The target here is a pyridoxamine 5'-phosphate oxidase family protein from Hyphomicrobiales, possibly one domain of a longer chain. The binder is a small helical protein of 94 residues.

Target sequence: MEGRPAVLDAAARAVIERHSLGYVASVNPDGTPNLSPKGMMLALDDHHIVFGEARSPGTLRNIRERPVVEINFVDVLARKGVRVRGCCEIISRESEAFAALRPSFDRWGALADRIRHFVRVRVEAVKPISSPAYDIGAEEEALRSHWKAYYQGL

Starting design: SGFSEDELVEVLKAIDELWFDDATEQDIREYVEELLKEFGGDPNAAMADLIEDVFVLQGINDEEKRERMLSMAENGDPEVVSEFIEFAEELAAQ

A model of the two together, with the target as the first chain:
């Protein structure tokens, strides 16, 4: 199992598609964590996630020095999510690979025009995230209704 | 005349403080050098690009301010640096 790449199954891809704000964790040179939200993110295929970088010099430095990230995706209504660990490749704006990826980000409109780098993450581990409420018998639809009402009241 | 590298660094530093990305001054300077290279060494285009990022990525709907600041950047007006930093401080206070 150790040499076999992790696969984004349908449930993980659905979470990423519907809750595309990923919180990207990287490691600063002093060993402290860096946590950077990235809203322009998608699953490219069963083995890769791509996010757009704009004005994130600290995150770029970290990835260049140590090209491993973890990313959390959370369905805040269902209180479920997925954690993905992977190895990064930085794709610069002048590259052919950038031009090939750019159309996949058209759904973000003017925001996507600000992307200076894509970071392609080869997925190495996928772990589900689940609220402890499920351990004591919570039902997903009840949680969704509760949290939808909560967020609508903010 | 055009903006100095230090002026571009000052603006990106204000953006980085707004977004909490833990960049050092050296990280910011290296990012500015990449940005200048992308714009063929044109510091006015680079400054306009940095300013545009805040309006677009923060979703700011003030077209008059955006057009004024972009025009100042495109013309190399050094007053845009202090004006932008004041604006970034106002955003951080919201």
């Amino acid at each position: 199992m150790e040499g076999r790449p992790a696969v984004l199954d349908a449930a993980a891809r659905a979470v990423i598609e519907r809750h595309s704000l990923g919180y990207v964790a990287s490691v600063n040179p002093d060993g402290t964590p860096n946590l950077s939200p990235k809203g322009m993110m998608l699953a490219l295929d069963d083995h890769h996630i791509v996010f757009g970088e704009a004005r994130s010099p600290g995150t770029l430095r970290n990835i260049r020095e140590r090209p491993v990230v973890e990313i959390n995706f959370v369905d805040v209504l269902a209180r479920k999510g997925v954690r993905v660990r992977g190895c990064c490749e930085i794709i610069s704006r002048e590259s052919e690979a950038f031009a090939a990826l750019r159309p996949s980000f058209d759904r973000w409109g003017a925001l996507a025009d600000r992307i200076r780098h894509f970071v392609r993450v080869r997925v190495e581990a996928v772990k589900p995230i689940s609220s402890p409420a499920y351990d004591i018998g919570a039902e997903e639809e009840a949680l969704r209704s509760h949290w939808k009402a909560y967020y609508q009241g903010l | 005349s055009g903006f100095s590298e230090d002026e571009l660094v000052e603006v990106l530093k204000a953006i980085d403080e707004l977004w909490f990305d833990d960049a050092t001054e050296q990280d910011i300077r290296e990012y500015v050098e990449e940005l200048l290279k992308e714009f063929g060494g044109d510091p006015n285009a680079a400054m306009a690009d940095l300013i545009e990022d805040v309006f677009v990525l923060q979703g700011i709907n003030d077209e008059e301010k955006r057009e004024r600041m972009l025009s100042m950047a495109e013309n190399g007006d050094p007053e845009v640096v202090s004006e932008f930093i004041e604006f970034a401080e106002e955003l951080a206070a919201q």

The starting design lays its first three helices, and the loop between the first two, against a patch rich in arginine. In that loop, the binder's Asp21 hydrogen-bonds to target Thr59 and to the backbone of Gly58 and Thr59, while Ala23 rests on target Pro57. On helix 2, Tyr31 reaches into the middle of the site, touching target Glu53, Arg55, Pro57, Leu60 and Arg116. Acidic residues surround it: Asp27 pairs with target Arg61, Glu34 with Arg64 and Arg116, and Glu38 with Arg93 and Arg116. On helix 3, Asp49 and Asp53 both pair with target Arg55 and Arg114, and Val56 and Leu57 add greasy contact nearby.

Everything below, the structures as well as the verdicts on binding, comes from computation; nothing was measured in a laboratory. Each candidate is compared with the best design so far, which at first is the starting design.

## Candidate 1: positions 15, 27, 35 and 49

Would ordering valine in place of Ile15, glutamate in place of Asp27, phenylalanine in place of Leu35 and serine in place of Asp49 give me a better binder than I have now? No, the prediction is a worse binder, so the starting design stays. Glu27 keeps the salt bridge to target Arg61, and Phe35 adds contact with Arg55 to the old contact with Arg116. Ser49 still hydrogen-bonds to Arg55 and Arg114, but without a charge. Elsewhere, Asp22 loses its hydrogen bond to target Asn28 and Glu52 its contact with Arg114. Those losses may contribute, but four edits came together and none can be singled out.

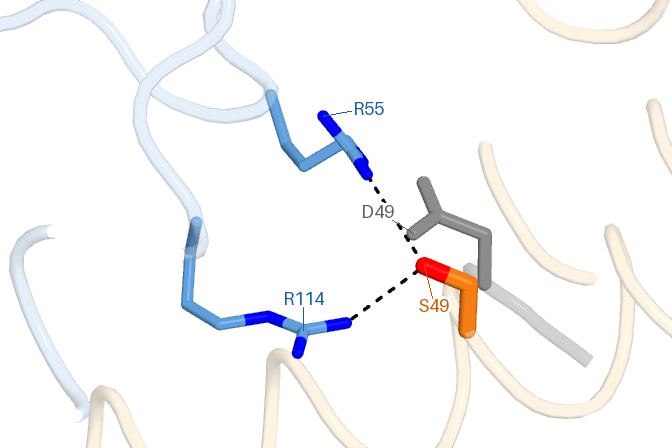
Serine in place of Asp49, with target Arg55 and Arg114; the old side chain is gray, the new one orange and the target's residues blue. The close-ups each come from a single predicted structure, whose polar contacts are dashed; only those that persist from model to model count as bonds in the text.

## Candidate 2: positions 27, 31 and 57

I wonder if you could help me understand the effect of tryptophan in place of Asp27, aspartate in place of Tyr31 and phenylalanine in place of Leu57 on how well the binder recognises the target. Predicted recognition suffers badly, and the starting design stays. The model no longer settles on a definite placement, so there are no new contacts to compare. At stake were Asp27's salt bridge to target Arg61, Tyr31's broad contact and Leu57's packing on Arg114. One plausible factor is that aspartate is too small and too polar to replace a tyrosine's aromatic surface, though the edits can't be separated.

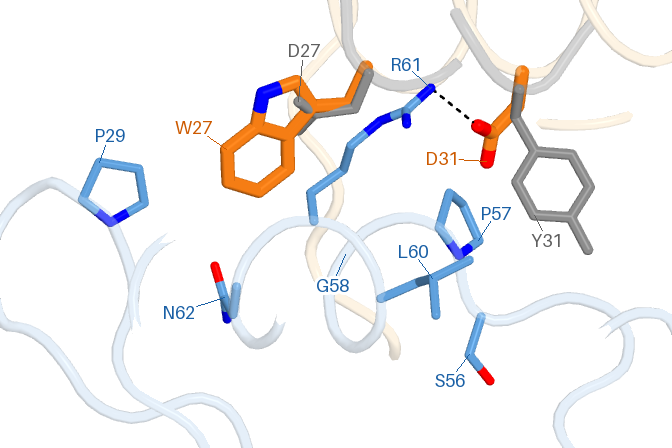
Aspartate in place of Tyr31 and tryptophan in place of Asp27, near target Pro57, Leu60 and Arg61.

## Candidate 3: position 53

Would the binder bind better or worse after asparagine replaces Asp53? Worse, by the prediction, and the starting design stays. This helix 3 aspartate forms salt bridges with target Arg55 and Arg114. Asparagine is nearly the same size but neutral: it keeps a hydrogen bond to Arg114 and loses its contact with Arg55. Tyr31 also shifts its hydrogen bond from the backbone of Arg55 to that of Ala54. As this is a single edit, the lost negative charge between two arginines is the likeliest reason.

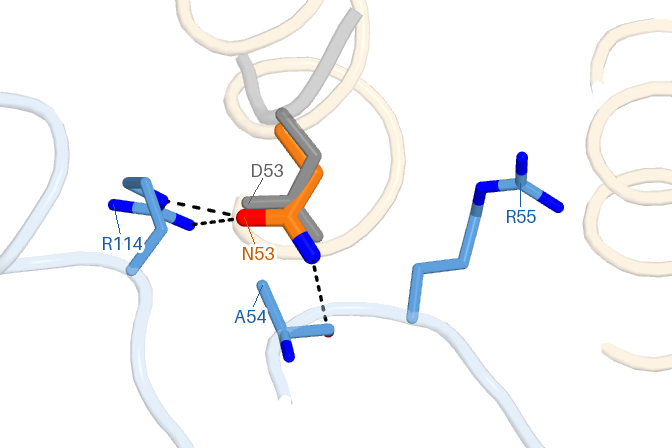
Asparagine in place of Asp53, with target Ala54, Arg55 and Arg114.

## Candidate 4: positions 23, 27 and 31

Would ordering tyrosine in place of Ala23, arginine in place of Asp27 and valine in place of Tyr31 give me a better binder? No, a far worse one is predicted, and the starting design stays. Again the complex has no dependable modelled arrangement. Before the edits, Ala23 rested on target Pro57, Asp27 paired with Arg61, and Tyr31 filled the centre of the site. Arginine at 27 would set positive charge against positive charge, which probably hurts, but how much each edit contributes is unknown.

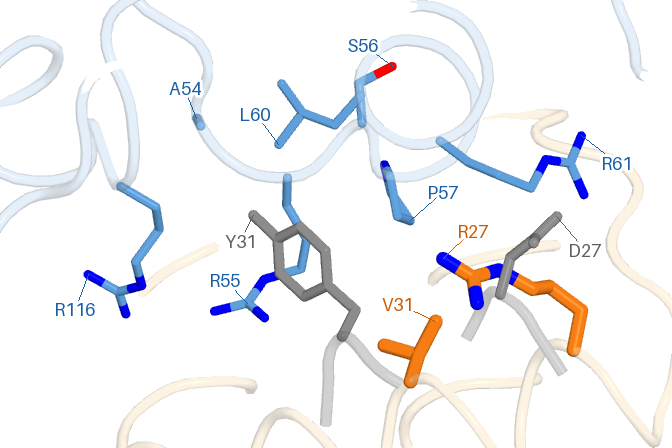
Valine in place of Tyr31 and arginine in place of Asp27, near target Arg55, Pro57 and Arg61.

## Candidate 5: position 16

I wonder if you could help me understand the effect of threonine in place of Asp16 on how well the binder recognises the target. Predicted recognition improves, and threonine is carried forward. Near the end of helix 1, Asp16 had only a marginal contact with target Pro57; Thr16 sits firmly against it. Ile15 gains contact with Arg55, while Asp21 loses the hydrogen bond from its backbone to Asn34. An uncharged side chain with a methyl group probably suits proline better than a charged one does.

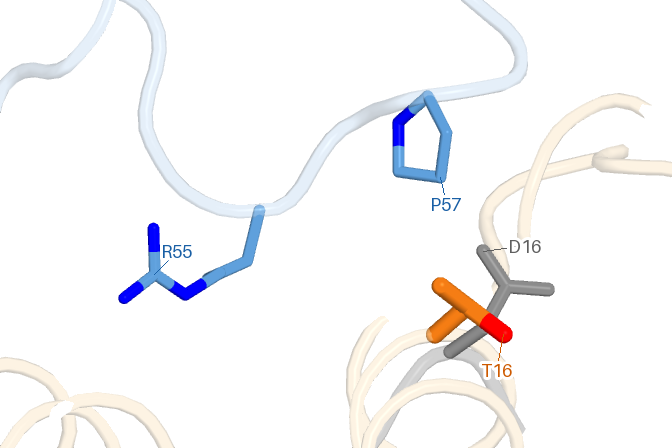
Threonine in place of Asp16, with target Arg55 and Pro57.

## Candidate 6: positions 19, 23 and 49

Would the binder bind better or worse after isoleucine replaces Trp19, valine replaces Ala23 and asparagine replaces Asp49? Far worse, apparently, going by the prediction; the best design so far stays. The modelled complex loses any trustworthy arrangement. In the best design so far, Trp19 packs against target Arg55 and hydrogen-bonds to its backbone, Ala23 touches Pro57, and Asp49 pairs with Arg55 and Arg114. Isoleucine can't make tryptophan's side-chain hydrogen bond, which may matter, but the result belongs to all three edits.

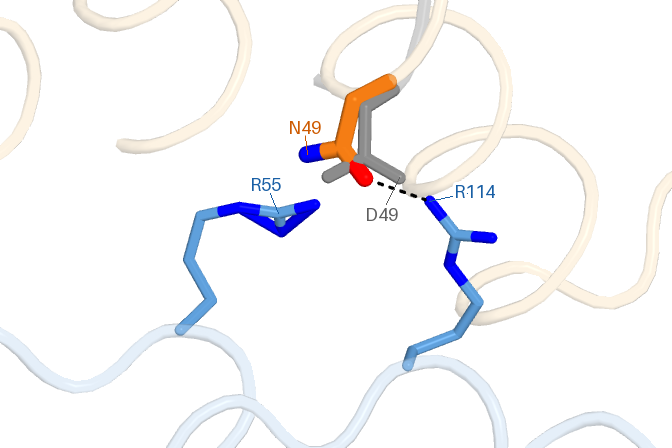
Asparagine in place of Asp49, with target Arg55 and Arg114.

## Candidate 7: positions 12, 31, 49 and 57

Would ordering glutamine in place of Leu12, phenylalanine in place of Tyr31, alanine in place of Asp49 and isoleucine in place of Leu57 improve on the best design so far? No, the prediction is a far worse binder, and nothing is carried forward. No reliable placement emerges. The edits put at risk Leu12's contact with target Arg55, Tyr31's hydrogen bonds to Glu53 and the backbone of Arg55, Asp49's salt bridges and Leu57's packing on Arg114. Losing polar partners at 31 and 49 together is a reasonable suspicion, no more.

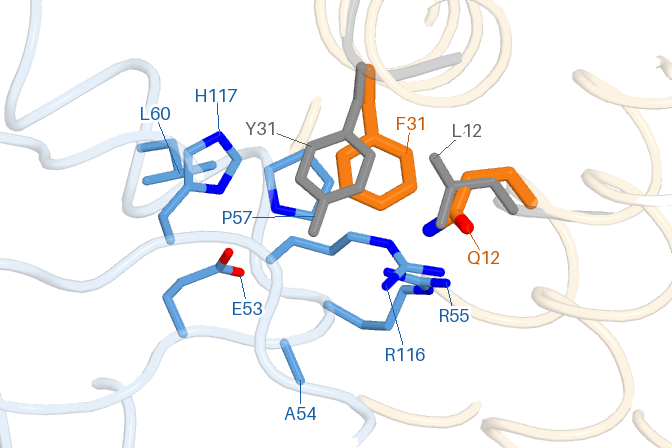
Phenylalanine in place of Tyr31 and glutamine in place of Leu12, near target Glu53, Arg55 and Pro57.

## Candidate 8: position 49

I wonder if you could help me understand the effect of serine in place of Asp49, alone, on how well the binder recognises the target. Predicted recognition looks essentially the same, so the best design so far stays. Asp49 had salt bridges to target Arg55 and Arg114. Ser49 replaces them with hydrogen bonds to the same two arginines, and the backbone hydrogen bond to Arg114 survives. Keeping polar contact with both arginines may be enough to offset the lost charge.

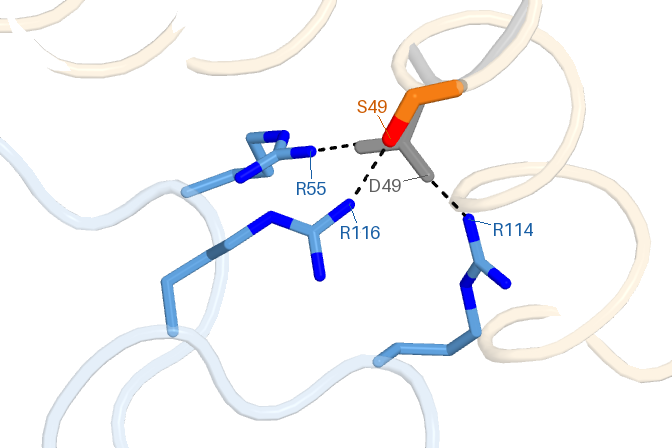
Serine in place of Asp49, with target Arg55, Arg114 and Arg116.

## Candidate 9: positions 28, 35 and 49

Would the binder bind better or worse after serine replaces Ile28, phenylalanine replaces Leu35 and serine replaces Asp49? Neither; the prediction is similar binding, and the best design so far stays. Position 28 only grazes target Pro57 before and after. Phe35 touches Arg55 as well as Arg116. Ser49 keeps its hydrogen bonds to Arg114 but not the one to Arg55, and Asp21 loses its hydrogen bond to Thr59. Gains and losses may roughly cancel.

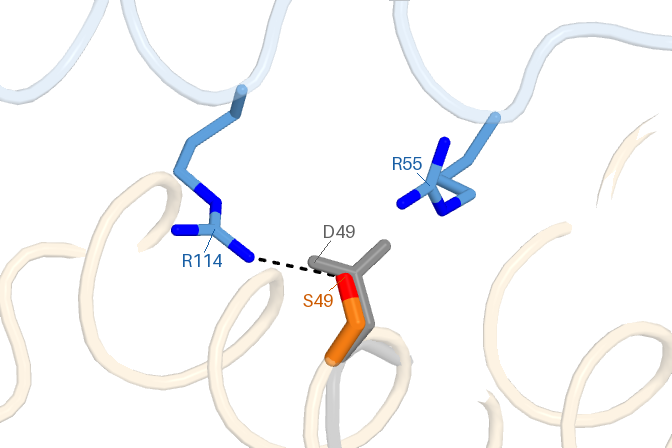
Serine in place of Asp49, with target Arg55 and Arg114.

## Candidate 10: positions 31, 38, 49 and 57

Would ordering leucine in place of Tyr31, glutamine in place of Glu38, leucine in place of Asp49 and methionine in place of Leu57 give me a better binder? No, a far worse one is predicted, and the best design so far stays. This time the contacts can be read. Leu31 keeps only target Pro57, Gln38 loses both arginine partners, and Leu49 just skims Arg55 and Arg114. Met57 does hold on, touching Leu111 and Arg114. Swapping polar and charged groups for neutral or greasy ones beside arginines probably costs binding, though the shares can't be divided.

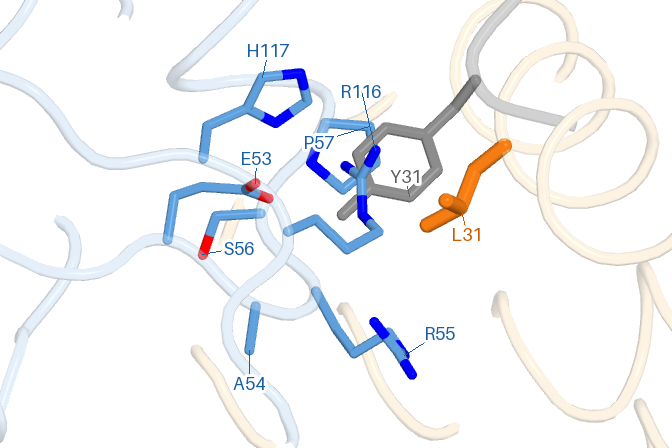
Leucine in place of Tyr31, near target Glu53, Arg55, Pro57 and Arg116.

## Candidate 11: positions 11, 35, 82 and 88

I wonder if you could help me understand the effect of alanine in place of Val11, phenylalanine in place of Leu35, alanine in place of Ser82 and valine in place of Ala88 on how well the binder recognises the target. Predicted recognition improves, and all four edits are carried forward. Only position 35 meets the target: leucine touched Arg116, while phenylalanine reaches Arg55 too. Asp49 gains a salt bridge to Arg116, and Ile15 loses its contact with Arg55. The larger aromatic surface may help, but the other three edits could act through the binder's own fold.

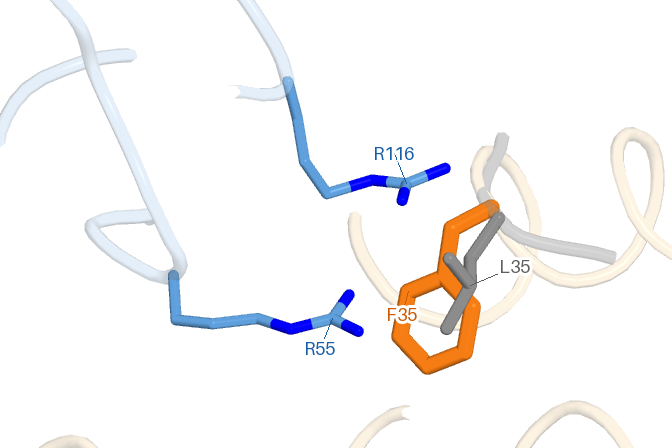
Phenylalanine in place of Leu35, with target Arg55 and Arg116.

## Candidate 12: position 21

Would the binder bind better or worse after glycine replaces Asp21? Far worse, according to the prediction, and the best design so far stays. This loop aspartate touches target Ser56 and Gly58 and hydrogen-bonds to Thr59 and to the backbone of Gly58 and Thr59. Glycine has no side chain to do any of that, and neighbouring Asp22 also loses its backbone hydrogen bond to Arg61. The missing side chain is the likely cause, since nothing else was changed.

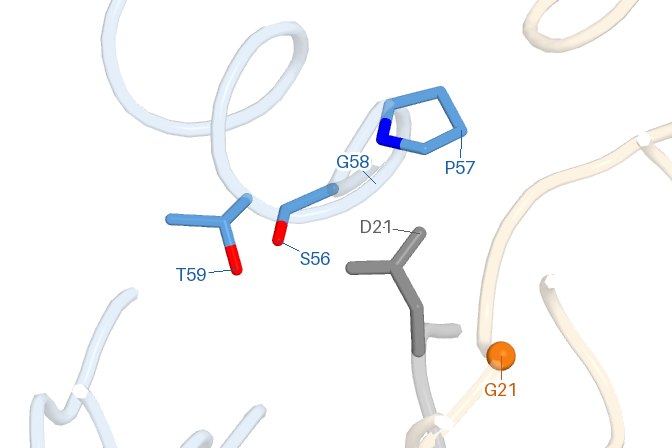
Glycine in place of Asp21, with target Ser56, Pro57, Gly58 and Thr59.

## Candidate 13: positions 12, 35, 49 and 56

Would ordering isoleucine in place of Leu12, valine in place of Phe35, glutamate in place of Asp49 and isoleucine in place of Val56 improve on the best design so far? No, a far worse binder is predicted, and the best design so far stays. Ile12 loses target Arg55, and so does the smaller Val35. Glu49 keeps salt bridges to Arg55 and Arg114 and trades Arg116 for Arg93; Ile56 keeps its old neighbours. Lost contact around Arg55 may contribute, but these contacts don't fully explain so large a drop.

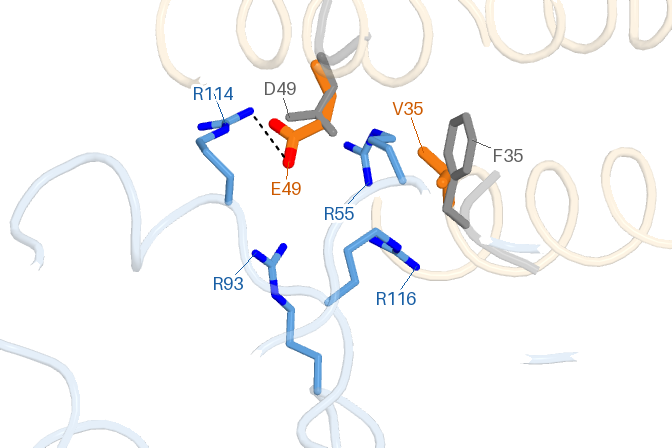
Glutamate in place of Asp49 and valine in place of Phe35, with target Arg55, Arg93, Arg114 and Arg116.

## Candidate 14: position 92

I wonder if you could help me understand the effect of glutamine in place of Ala92 on how well the binder recognises the target. Predicted recognition looks essentially the same, and the best design so far stays. Position 92 lies on helix 5, away from the target, and neither side chain makes lasting contact with it. That distance probably explains the indifference.

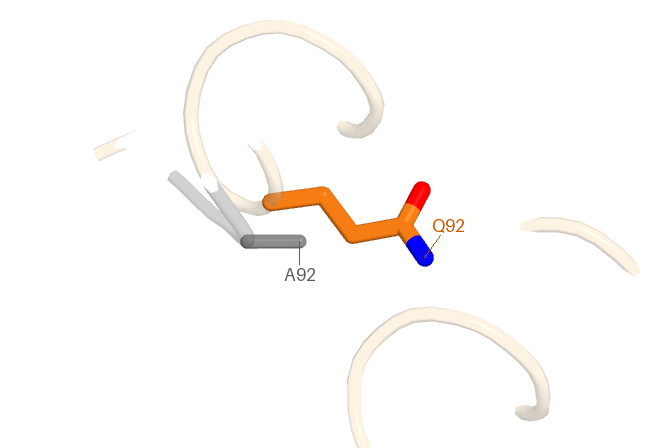
Glutamine in place of Ala92, with no target residue close enough to be drawn.

## Candidate 15: positions 21, 22 and 56

Would the binder bind better or worse after tryptophan replaces Asp21, tyrosine replaces Asp22 and glutamine replaces Val56? Far worse, the prediction says, and the best design so far stays. The model can't place this complex with confidence. Previously Asp21 held target Gly58 and Thr59, Asp22 used its backbone to reach Arg61, and Val56 packed against Ala110, Leu111 and Arg114. Bulky tryptophan is a poor stand-in for a small, charged aspartate, which may be part of the trouble.

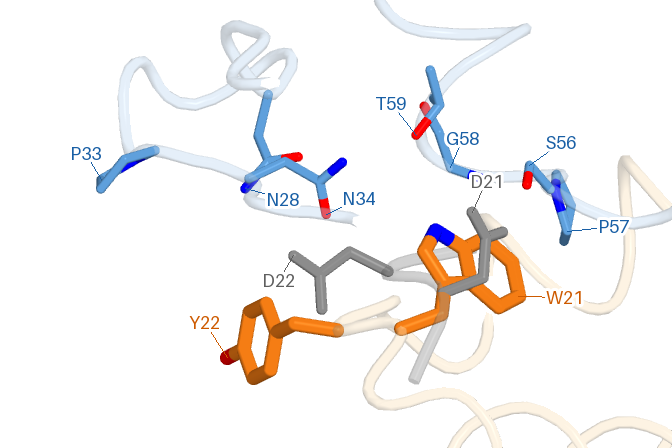
Tryptophan in place of Asp21 and tyrosine in place of Asp22, near target Ser56, Gly58 and Thr59.

## Candidate 16: position 28

Would ordering serine in place of Ile28 give me a better binder than I have now? No, an equivalent binder is predicted, and the best design so far stays. On helix 2, isoleucine only brushes target Pro57, and so does serine. With so little contact to begin with, a smaller, more polar side chain probably has little to lose.

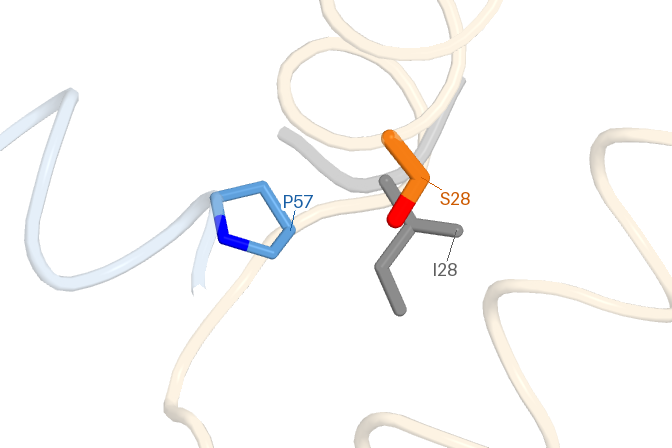
Serine in place of Ile28, with target Pro57.

## Candidate 17: position 31

I wonder if you could help me understand the effect of phenylalanine in place of Tyr31, alone, on how well the binder recognises the target. Predicted recognition suffers badly, and the best design so far stays. Phenylalanine keeps the ring and still packs against target Arg55, Pro57, Leu60 and Arg116. What goes is the hydrogen bonding to Glu53 and to the backbone of Arg55, along with Asp49's salt bridge to Arg116. The two side chains differ only by a hydroxyl, so its loss is the likely root of the drop.

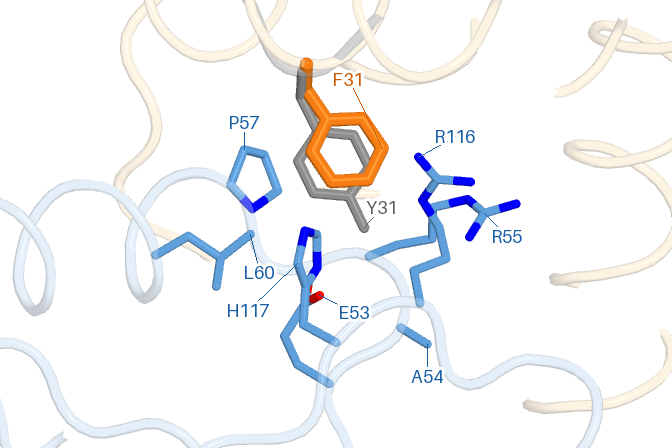
Phenylalanine in place of Tyr31, near target Glu53, Arg55, Pro57 and Leu60.

## Candidate 18: positions 20, 39 and 49

Would the binder bind better or worse after glycine replaces Phe20, leucine replaces Phe39 and serine replaces Asp49? Better, by the prediction, and all three edits are carried forward. Positions 20 and 39 don't touch the target before or after. Ser49 swaps salt bridges for hydrogen bonds to target Arg55 and Arg114 and gives up Arg116, while Glu38 loses Arg93. The contacts don't explain the gain; a change within the binder itself is possible, but not shown.

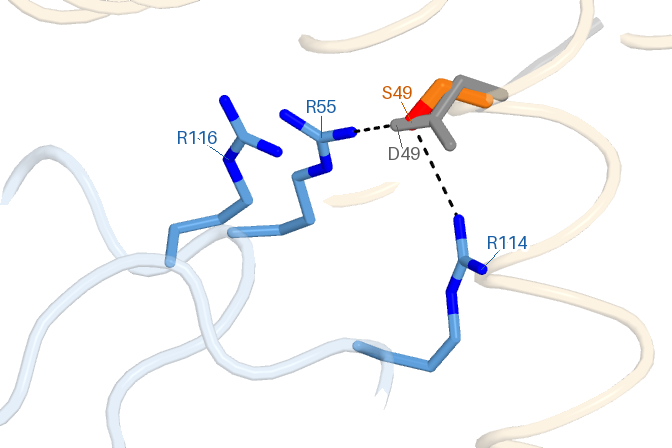
Serine in place of Asp49, with target Arg55, Arg114 and Arg116.

## What this target wants from a binder

The last candidate is the overall best, and it is predicted to bind far better than the starting design.

Final design: SGFSEDELVEALKAITELWGDDATEQDIREYVEEFLKELGGDPNAAMASLIEDVFVLQGINDEEKRERMLSMAENGDPEVVAEFIEFVEELAAQ

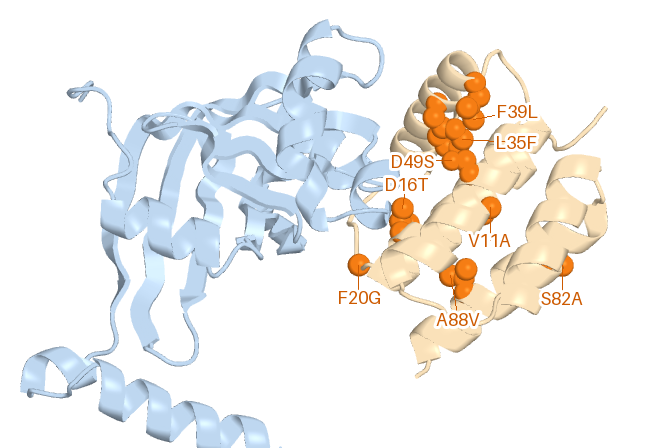
The whole final complex, with the target pale blue, the binder pale orange and the side chains that differ from the start shown as orange spheres.

The predictions favor a tyrosine at 31 above all. It needs both its ring, against target Pro57 and Leu60, and its hydroxyl, near Glu53 and the backbone of Arg55; phenylalanine alone is predicted to be far worse, and every set that replaced this tyrosine fared as badly.

They also favor aspartate at 21, where a small acidic side chain meets target Gly58 and Thr59, and aspartate at 53, where charge matters between Arg55 and Arg114. Position 49 is more forgiving: serine alone is predicted to match aspartate. Asparagine, alanine, leucine and glutamate there appeared only in sets that did far worse, so their own effects remain open.

Against target Pro57, position 16 favors threonine over aspartate. Phenylalanine at 35 is promising near Arg55, but it appeared in sets that fared better, the same and worse. It is sensible to keep Trp19, Ala23, Asp27, Glu38, Val56 and Leu57, and also Leu12, since sets that altered them never gained; none of these was tested alone. Positions 28 and 92 tolerate the single changes tried.

What to avoid, then, is removing tyrosine's hydroxyl at 31, emptying position 21, or neutralising Asp53. Placing positive charge at 27, opposite Arg61, also looks unwise, though that was seen only in company.